# Reshaping a nanobody against a phage methyltransferase

Our target is the phage N-6-adenine-methyltransferase from Spirabiliibacterium.

Target sequence: MKAGKSIKLKPKDYWSTPRDVFKGIERITSLRFELDACANAQNTKCSQFITEQQNTLATEWGRNRAVFMNPPYSKPLPFVERAIRARDEEDCNVAVLLNADTSTRWFNLIAEHAQEIFFITQGRVAFLDYRTGKAIRRNNRPQLIACFYNDSHKPWLDGQVTHYIPLKELINA

Starting nanobody, numbered sequentially along the chain: EVQLVESGGGLVQAGESLRLSCAASGSIASFRLLGWYRQPPGKQREGVAAITRSGKTHYAESVKGRFAISKANAKNTVYLQMNSLRPEDTAVYYCKVTRKVKSYWGQGTQVTVSS

A model of the two together, with the target as the first chain:
Amino acid sequence: MKAGKSIKLKPKDYWSTPRDVFKGIERITSLRFELDACANAQNTKCSQFITEQQNTLATEWGRNRAVFMNPPYSKPLPFVERAIRARDEEDCNVAVLLNADTSTRWFNLIAEHAQEIFFITQGRVAFLDYRTGKAIRRNNRPQLIACFYNDSHKPWLDGQVTHYIPLKELINA
Amino acid sequence: EVQLVESGGGLVQAGESLRLSCAASGSIASFRLLGWYRQPPGKQREGVAAITRSGKTHYAESVKGRFAISKANAKNTVYLQMNSLRPEDTAVYYCKVTRKVKSYWGQGTQVTVSS
């Protein structure tokens, strides 16, 4: 692969996850996230985070960490691949918030590798503009949460489990 | 496809021990998770014990301290040592192994504990 080719990011790639959605993801995964893998100082959900400049694709995440990632949506495939490697090579537990687009190559990886998949139903995530903190009203895509667990987390899962969770239930305890 | 055969079940009195074995038709060294589940009469199947590829173990609270899971990769076998058995441990016990995201189940072996 040529190392000089950069990913061209679109404005939607900078949308921030609402706090209530983040807390909902912690509840349904039974994880307390330690690292926000795609963030900046203004929008991070964790005290530790990796910025665009630091490049999460080329940075170690740390061993046995709980990691949240809301990656750029314009080219999700390398970020899904990075999450799988973090589980397999760094023993991480990773939750990835993505568009629910089942026809893509990166969804094929989710289908092959994730222990849990949560399709968010009955609403769409109200992402925030990280620059203002204000809700972005025009998210026109549904989301899912793809979960890549190490061997120790949720040992009673029976293979891959797919859930359908209404948005209201995700954001309410 | 992986085939699993449980053995070692039977009828015992409370306080006694049993050892269950689960022989796999192929290598177990690469499985992410191997475990034992049980289905008590009239109840749903529940997890009992699990062992990871690296050897870390997990137990249901109701069996912790009394049951011990182990594996022998060279024999493609996972074991469940069940000590201090109680009538409430009566169930059909199932072996399960997970490769990637797919799980394979055994046929089950009956354990009956009389008071």
């Amino acid at each position: 692969m040529k190392a000089g080719k950069s990913i061209k990011l679109k404005p939607k790639d900078y949308w921030s996850t609402p706090r209530d959605v983040f807390k909902g993801i912690e509840r349904i995964t039974s994880l307390r996230f330690e690292l926000d893998a795609c963030a900046n100082a203004q929008n991070t959900k964790c005290s530790q985070f990796i910025t665009e400049q630091q490049n999460t694709l080329a940075t170690e995440w740390g061993r046995n960490r709980a990691v949240f990632m809301n990656p750029p949506y314009s080219k999700p495939l390398p970020f899904v691949e990075r999450a799988i490697r973090a589980r397999d090579e760094e023993d991480c537990n990773v939750a990835v918030l993505l568009n629910a687009d089942t026809s893509t190559r990166w969804f094929n990886l989710i289908a092959e590798h994730a222990q849990e998949i949560f399709f968010i139903t009955q609403g769409r995530v109200a992402f925030l503009d990280y620059r203002t903190g204000k809700a972005i009203r025009r998210n026109n895509r549904p989301q899912l949460i793809a979960c890549f667990y190490n061997d120790s987390h949720k040992p009673w899962l029976d293979g891959q489990v797919t859930h359908y969770i209404p948005l209201k239930e995700l954001i309410n305890a | 496809e992986v085939q699993l055969v449980e053995s070692g079940g039977g009828l015992v009195q409370a306080g006694e021990s049993l050892r269950l074995s689960c022989a796999a038709s192929g290598s177990i060294a690469s499985f992410r998770l191997l475990g034992w589940y049980r289905q008590p009469p009239g109840k749903q199947r529940e997890g009992v014990a699990a062992i990871t590829r690296s050897g870390k173990t997990h137990y249901a609270e109701s069996v912790k301290g009394r049951f011990a899971i182990s594996k022998a990769n060279a024999k493609n076998t996972v074991y469940l040592q069940m000590n201090s058995l109680r009538p409430e441990d009566t169930a059909v016990y199932y072996c399960k192994v997970t490769r990637k995201v797919k799980s394979y189940w055994g046929q089950g072996t009956q354990v009956t504990v009389s008071s």

Every structure and outcome here comes from computation, not from measurement.

## 1. R32I/L33V/H58Y/S103N

We begin with R32I/L33V/H58Y/S103N, which is predicted to diminish binding sharply. In the starting nanobody, Arg32 and Leu33 of CDR1 rest against target Asp151 and Pro155, respectively. His58 in CDR2 lies against target Ser152 and Pro155, and Ser103 in CDR3 hydrogen-bonds to the backbone of target Gly159. The candidate cannot be placed reliably, so we cannot tell which mutation matters. The starting sequence remains our parent, the best design so far.

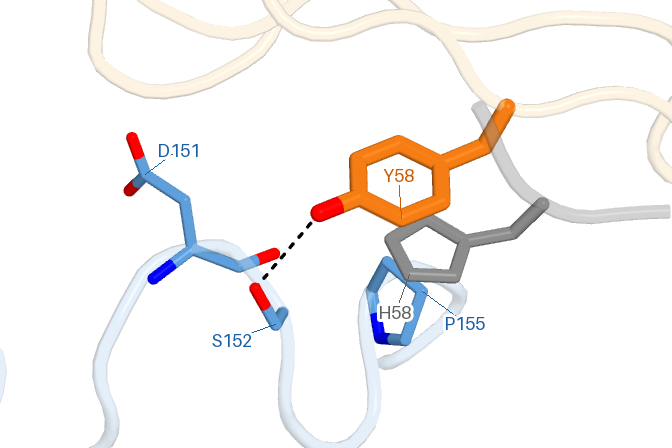
H58Y is shown near target Asp151, Ser152 and Pro155, with the old side chain gray, the new one orange and the target residues blue. Dashes in these pictures mark polar contacts in a single prediction; the discussion ignores those that don't recur across predictions.

## 2. S54R/H58L

With S54R/H58L, both in CDR2, predicted binding stays about level. Binder Ser54 has no lasting contact, whereas arginine forms a salt bridge with target Asp91, though it also approaches the positive charge of target Arg63. Leu58 keeps contact with target Pro155 but loses Ser152. Gains and losses may cancel, and we keep the parent.

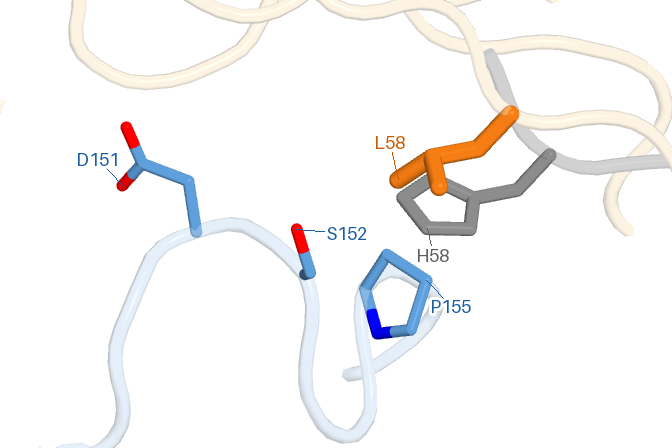
H58L appears beside target Asp151, Ser152 and Pro155.

## 3. S54K/H58F

At the same positions, S54K/H58F is predicted to boost binding. Lys54, like arginine, pairs with target Asp91 near Arg63. Phe58 retains the histidine's contacts with target Ser152 and Pro155, and binder Lys56 now also meets Ser152. A nonpolar aromatic face is a good partner for a proline ring, which may explain the gain, though we cannot divide the credit. This candidate becomes the parent.

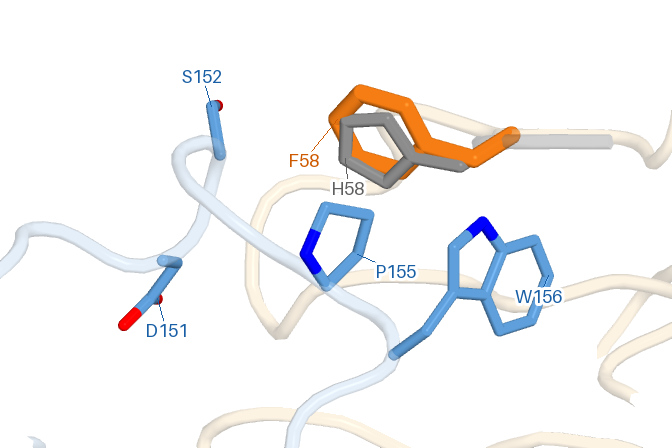
H58F is drawn with target Asp151, Ser152, Pro155 and Trp156.

## 4. T52R/Y59F

Staying in CDR2, T52R/Y59F is predicted to diminish binding. Arg52 keeps threonine's contact with target Asp151 and adds a salt bridge, while binder residue 59 only grazes target Trp156 either way. Elsewhere, binder Leu33 leaves target Pro155, binder Lys56 leaves target Ser152, and binder Lys54 is no longer near target Arg63. Perhaps fitting in the long arginine costs more than its salt bridge returns. The parent stands.

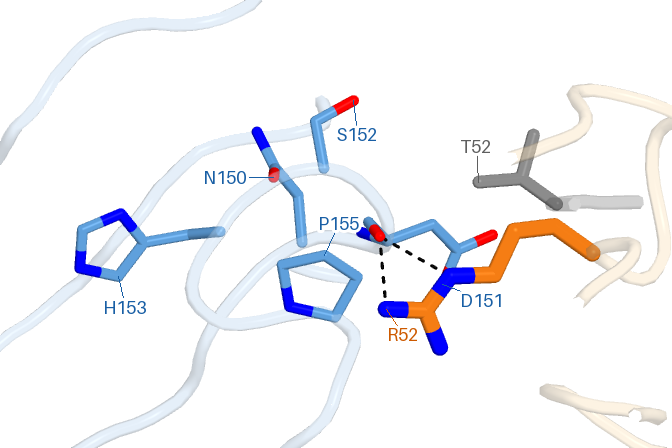
T52R is shown among target Asn150, Asp151, Ser152, His153 and Pro155.

## 5. F58Y/S103G

Next comes F58Y/S103G, predicted to diminish binding greatly. In the parent, Phe58 covers target Ser152 and Pro155, and Ser103 bonds to the backbone of target Gly159. Tyrosine adds a hydroxyl that may fit poorly, while glycine removes a side chain and could loosen CDR3. Without a trustworthy model of this complex, both ideas remain guesses. Neither mutation is kept.

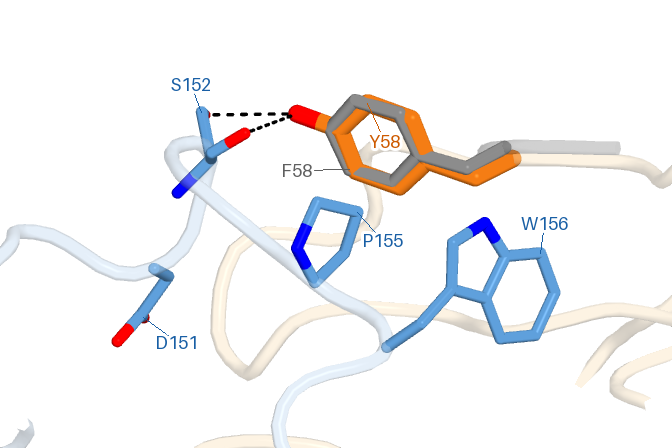
F58Y appears with target Asp151, Ser152, Pro155 and Trp156.

## 6. F58L/K100V

F58L/K100V is predicted to diminish binding. Leu58 again reaches target Pro155 but misses Ser152. In CDR3, Val100 settles against target His113, where lysine only skims His113 and Gln115. Meanwhile, binder Ser103 loses its bond to target Gly159, and framework Trp105 loses its bond and packing with target Asp158. Those losses plausibly outweigh the new contact, and the parent stays.

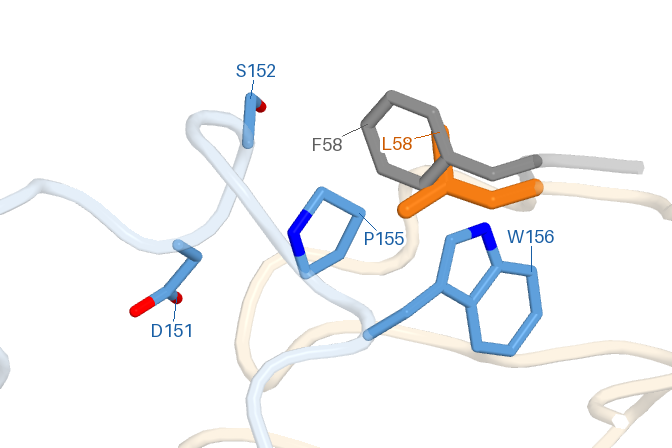
F58L is drawn beside target Asp151, Ser152, Pro155 and Trp156.

## 7. V101I

On its own, V101I leaves predicted binding essentially unchanged. Either CDR3 residue nestles against target Glu112, His113 and Gln160, with a main-chain hydrogen bond to the backbone of Gln160. The site seems to accept the extra carbon without a net reward, and binder Trp105 loses its hydrogen bond to target Asp158. We continue from the same parent.

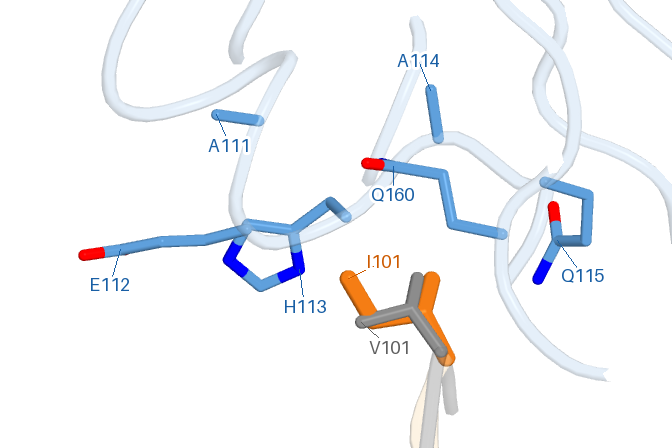
V101I is shown with target Ala111 through Gln115 and Gln160.

## 8. R32K/L33I

Turning to CDR1, we find that R32K/L33I is predicted to boost binding. In this parent, Arg32 forms a salt bridge with target Asp151 and hydrogen-bonds to the backbone of target Tyr149 and Asn150. Lys32 preserves all of that and also leans on target Gln115. Ile33 meets target Pro155 as leucine does, and binder Ser103 gains packing and a hydrogen bond with target Asp158. Lysine's smaller charged tip may fit better, although isoleucine could contribute too. We carry both forward.

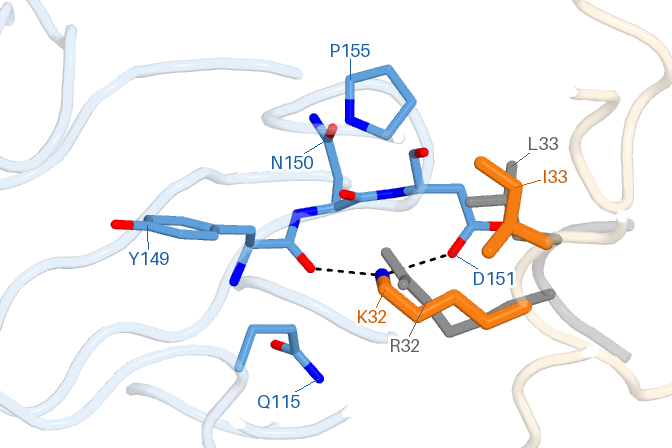
R32K/L33I appears with target Gln115, Tyr149, Asn150, Asp151 and Pro155.

## 9. K56T/K100L/V101I/S103A

Together, K56T/K100L/V101I/S103A is predicted to boost binding. Where Lys100 merely brushes target Gln115, leucine bonds to it through the binder backbone and rests on target His113. Ile101 keeps valine's contacts, and binder residue 56 stays at the fringe of target Ser152. Ala103 still touches target Asp158 but gives up serine's hydrogen bonds to Asp158 and Gly159, so those appear dispensable here. A closer CDR3 fit is one possible explanation, but no mutation can claim the gain alone. This is our new parent.

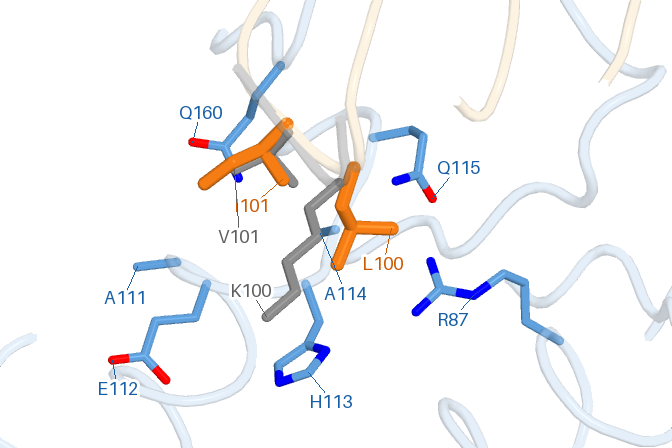
K100L/V101I is drawn with target Arg87, Ala111 through Gln115, and Gln160.

## 10. F58L

Now take F58L alone: it is predicted to diminish binding severely. The parent's ring lies against target Ser152 and Pro155, and with leucine no dependable bound arrangement emerges. Since nothing else is mutated, we can infer that hydrophobicity is not enough in this parent, and that the broad, flat ring probably matters. Phe58 stays.

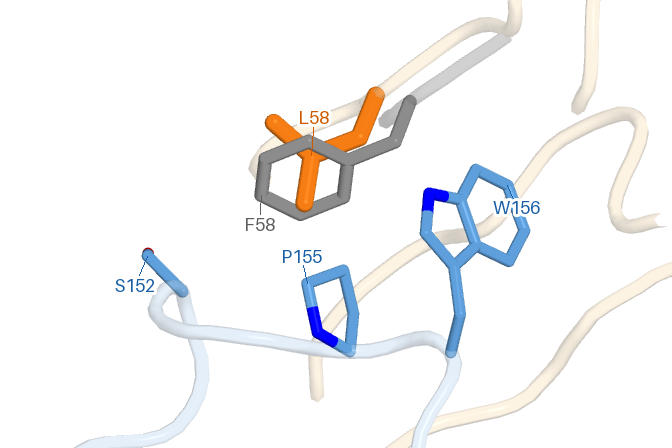
F58L is shown next to target Ser152, Pro155 and Trp156.

## 11. A50I/R53H

The CDR2 pair A50I/R53H is predicted to diminish binding steeply. Ala50 sits against target Trp156, and the bulkier isoleucine also reaches Pro155. His53 trades arginine's salt bridge with target Asp151 for a hydrogen bond. Although binder Lys96 gains a salt bridge with target Asp158, binder Lys32 loses its hold on target Gln115, Tyr149 and Asn150. Added bulk, lost charge or both could be responsible, and the parent is retained.

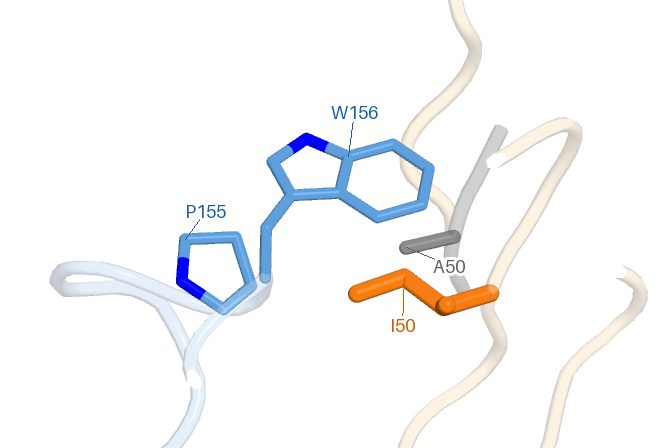
A50I appears beside target Pro155 and Trp156.

## 12. K32Q

What about K32Q? It is predicted to diminish binding strongly. Glutamine still touches target Asp151, but lacks lysine's salt bridge, its contact with target Gln115 and its bonds to the backbone of Tyr149 and Asn150. In CDR3, Leu100 also parts from target His113 and Gln115, and Ala103 from target Asp158. A positive group between a carboxylate and backbone carbonyls seems to anchor the wider interface. We keep Lys32.

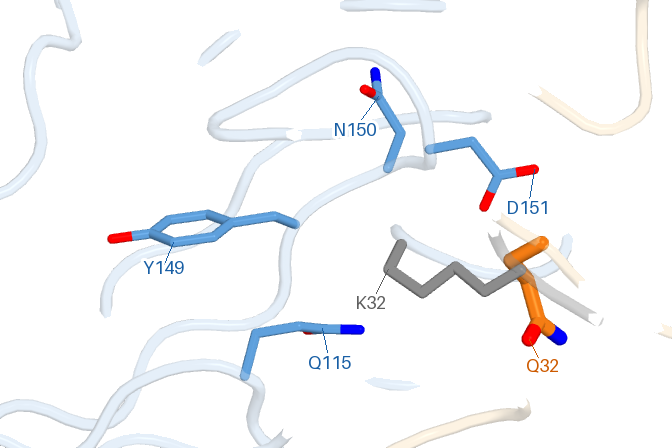
K32Q is drawn with target Gln115, Tyr149, Asn150 and Asp151.

## 13. T98I

In CDR3, T98I is predicted to boost binding. Threonine only brushes target Leu157 and Gly159, and isoleucine adds just a faint touch on Asp158. Binder Leu100 actually loses its contacts with target His113 and Gln115. The contacts do not explain this gain, though a larger nonpolar side chain might help shape the loop. The candidate takes over as parent.

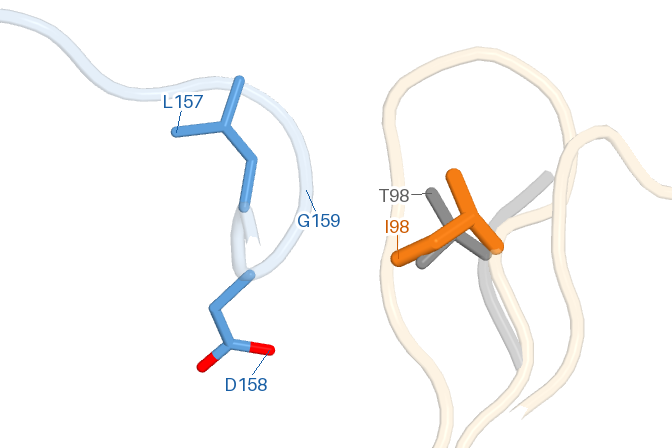
T98I is shown near target Leu157, Asp158 and Gly159.

## 14. K32D/A50F/K102Q/A103K

The combination K32D/A50F/K102Q/A103K is predicted to diminish binding drastically. No reliable complex emerges, so we reason from the parent. Asp32 would put a negative charge beside target Asp151, while Phe50 and Lys103 could crowd sites where alanines meet target Trp156 and Asp158. Binder Lys102 has only glancing contact with target Gly159 to lose. We cannot separate these effects, and none of the mutations is kept.

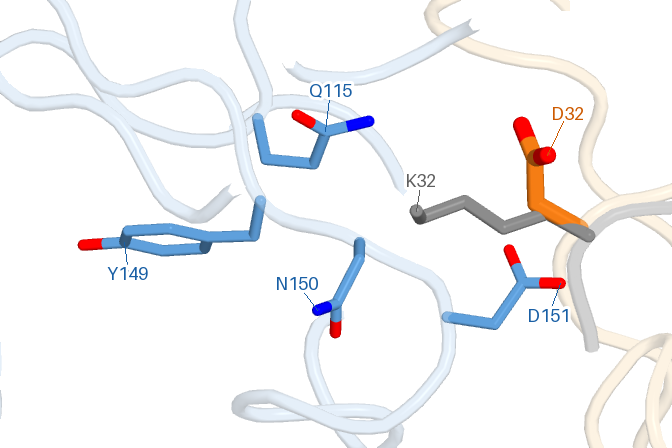
K32D appears with target Gln115, Tyr149, Asn150 and Asp151.

## 15. F58H/K102L

F58H/K102L is predicted to diminish binding by a wide margin. His58 contacts target Ser152 and Pro155 just as phenylalanine does, and Leu102 loses only a light touch on target Gly159. That hardly accounts for so large a drop. The more polar ring may suit proline less well, or the lysine's charge may matter. The parent holds.

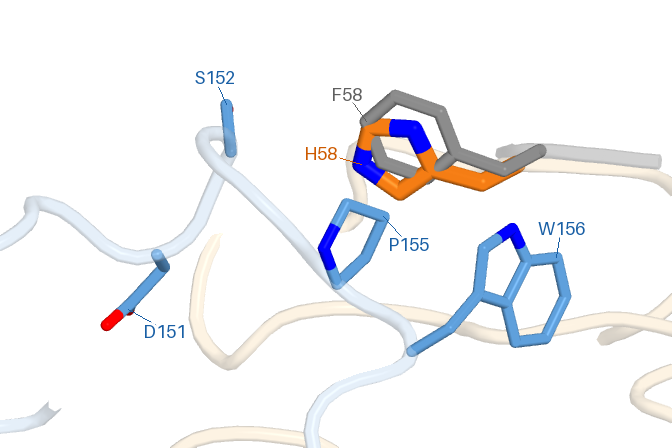
F58H is drawn near target Asp151, Ser152, Pro155 and Trp156.

## 16. K32R/I101V

Restoring starting residues with K32R/I101V is predicted to diminish binding. Arg32 keeps most of lysine's contacts, including the salt bridge with target Asp151, but misses the backbone of target Tyr149. Val101 has the same partners as isoleucine. Because that swap is neutral in candidate 7, position 32 is the likelier cause, though the parent there is different. Neither reversal is carried forward.

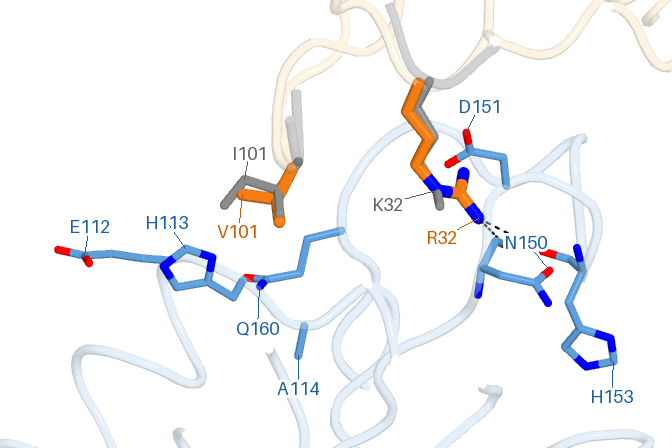
K32R/I101V is shown with target residues including Glu112, His113, Asn150, Asp151 and Gln160.

## 17. T57L

With T57L, predicted binding is about the same. Neither side chain at this CDR2 position makes lasting contact with the target, which fits the outcome, although framework Tyr37 loses its hydrogen bond to the backbone of target Trp156. The parent is unchanged.

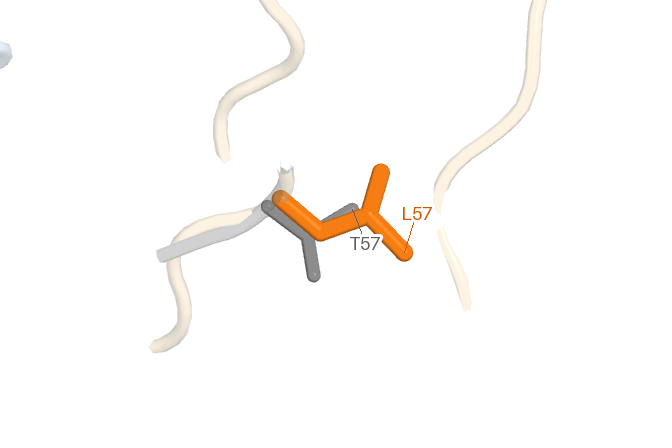
T57L appears alone, with no target residue close enough to draw.

## What this target wants

Our best design is candidate 13, carrying R32K/L33I/S54K/K56T/H58F/T98I/K100L/V101I/S103A. Together these mutations are predicted to boost binding greatly over the start, and the interface is modelled with confidence.

Final sequence: EVQLVESGGGLVQAGESLRLSCAASGSIASFKILGWYRQPPGKQREGVAAITRKGTTFYAESVKGRFAISKANAKNTVYLQMNSLRPEDTAVYYCKVIRLIKAYWGQGTQVTVSS

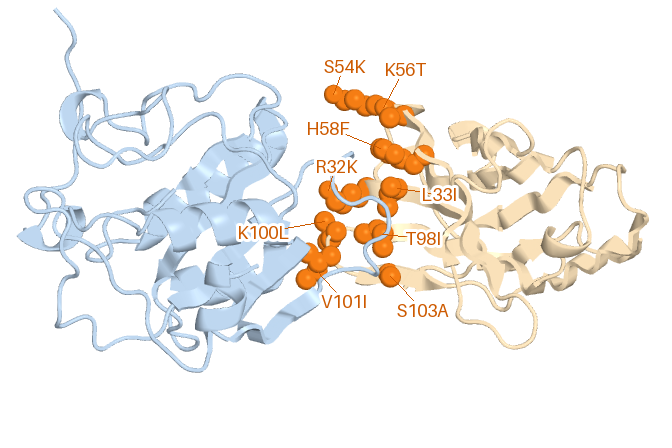
The whole final complex is shown with the target pale blue, the binder pale orange and the side chains that differ from the start as orange spheres.

The predictions favor positive charge around target Asp151, supplied by binder Lys32 and Arg53. The evidence is clearest at position 32, where lysine also bonds to the target backbone and appears preferable to arginine. Binder Lys54 pairs with target Asp91, though its own contribution is never isolated.

Around target Pro155 and Trp156, they favor fitted, largely nonpolar surfaces. The binder's Phe58 ring and Ile33 meet the proline, while small Ala50 and framework Tyr37 meet the tryptophan.

In CDR3, they favor isoleucine at 98 and accept valine or isoleucine at 101, against target Glu112, His113 and Gln160. Binder Lys96 bonds to the backbone of target Leu157, while small Ala103 and framework Trp105 rest against target Asp158.

They argue most directly against neutralizing binder position 32 or putting leucine at 58. Negative charge at 32, polar rings at 58 and bulky residues at 50 or 52 also look unfavorable, though we see those only alongside other mutations. Even a new salt bridge can come with weaker predicted binding when established contacts are lost elsewhere.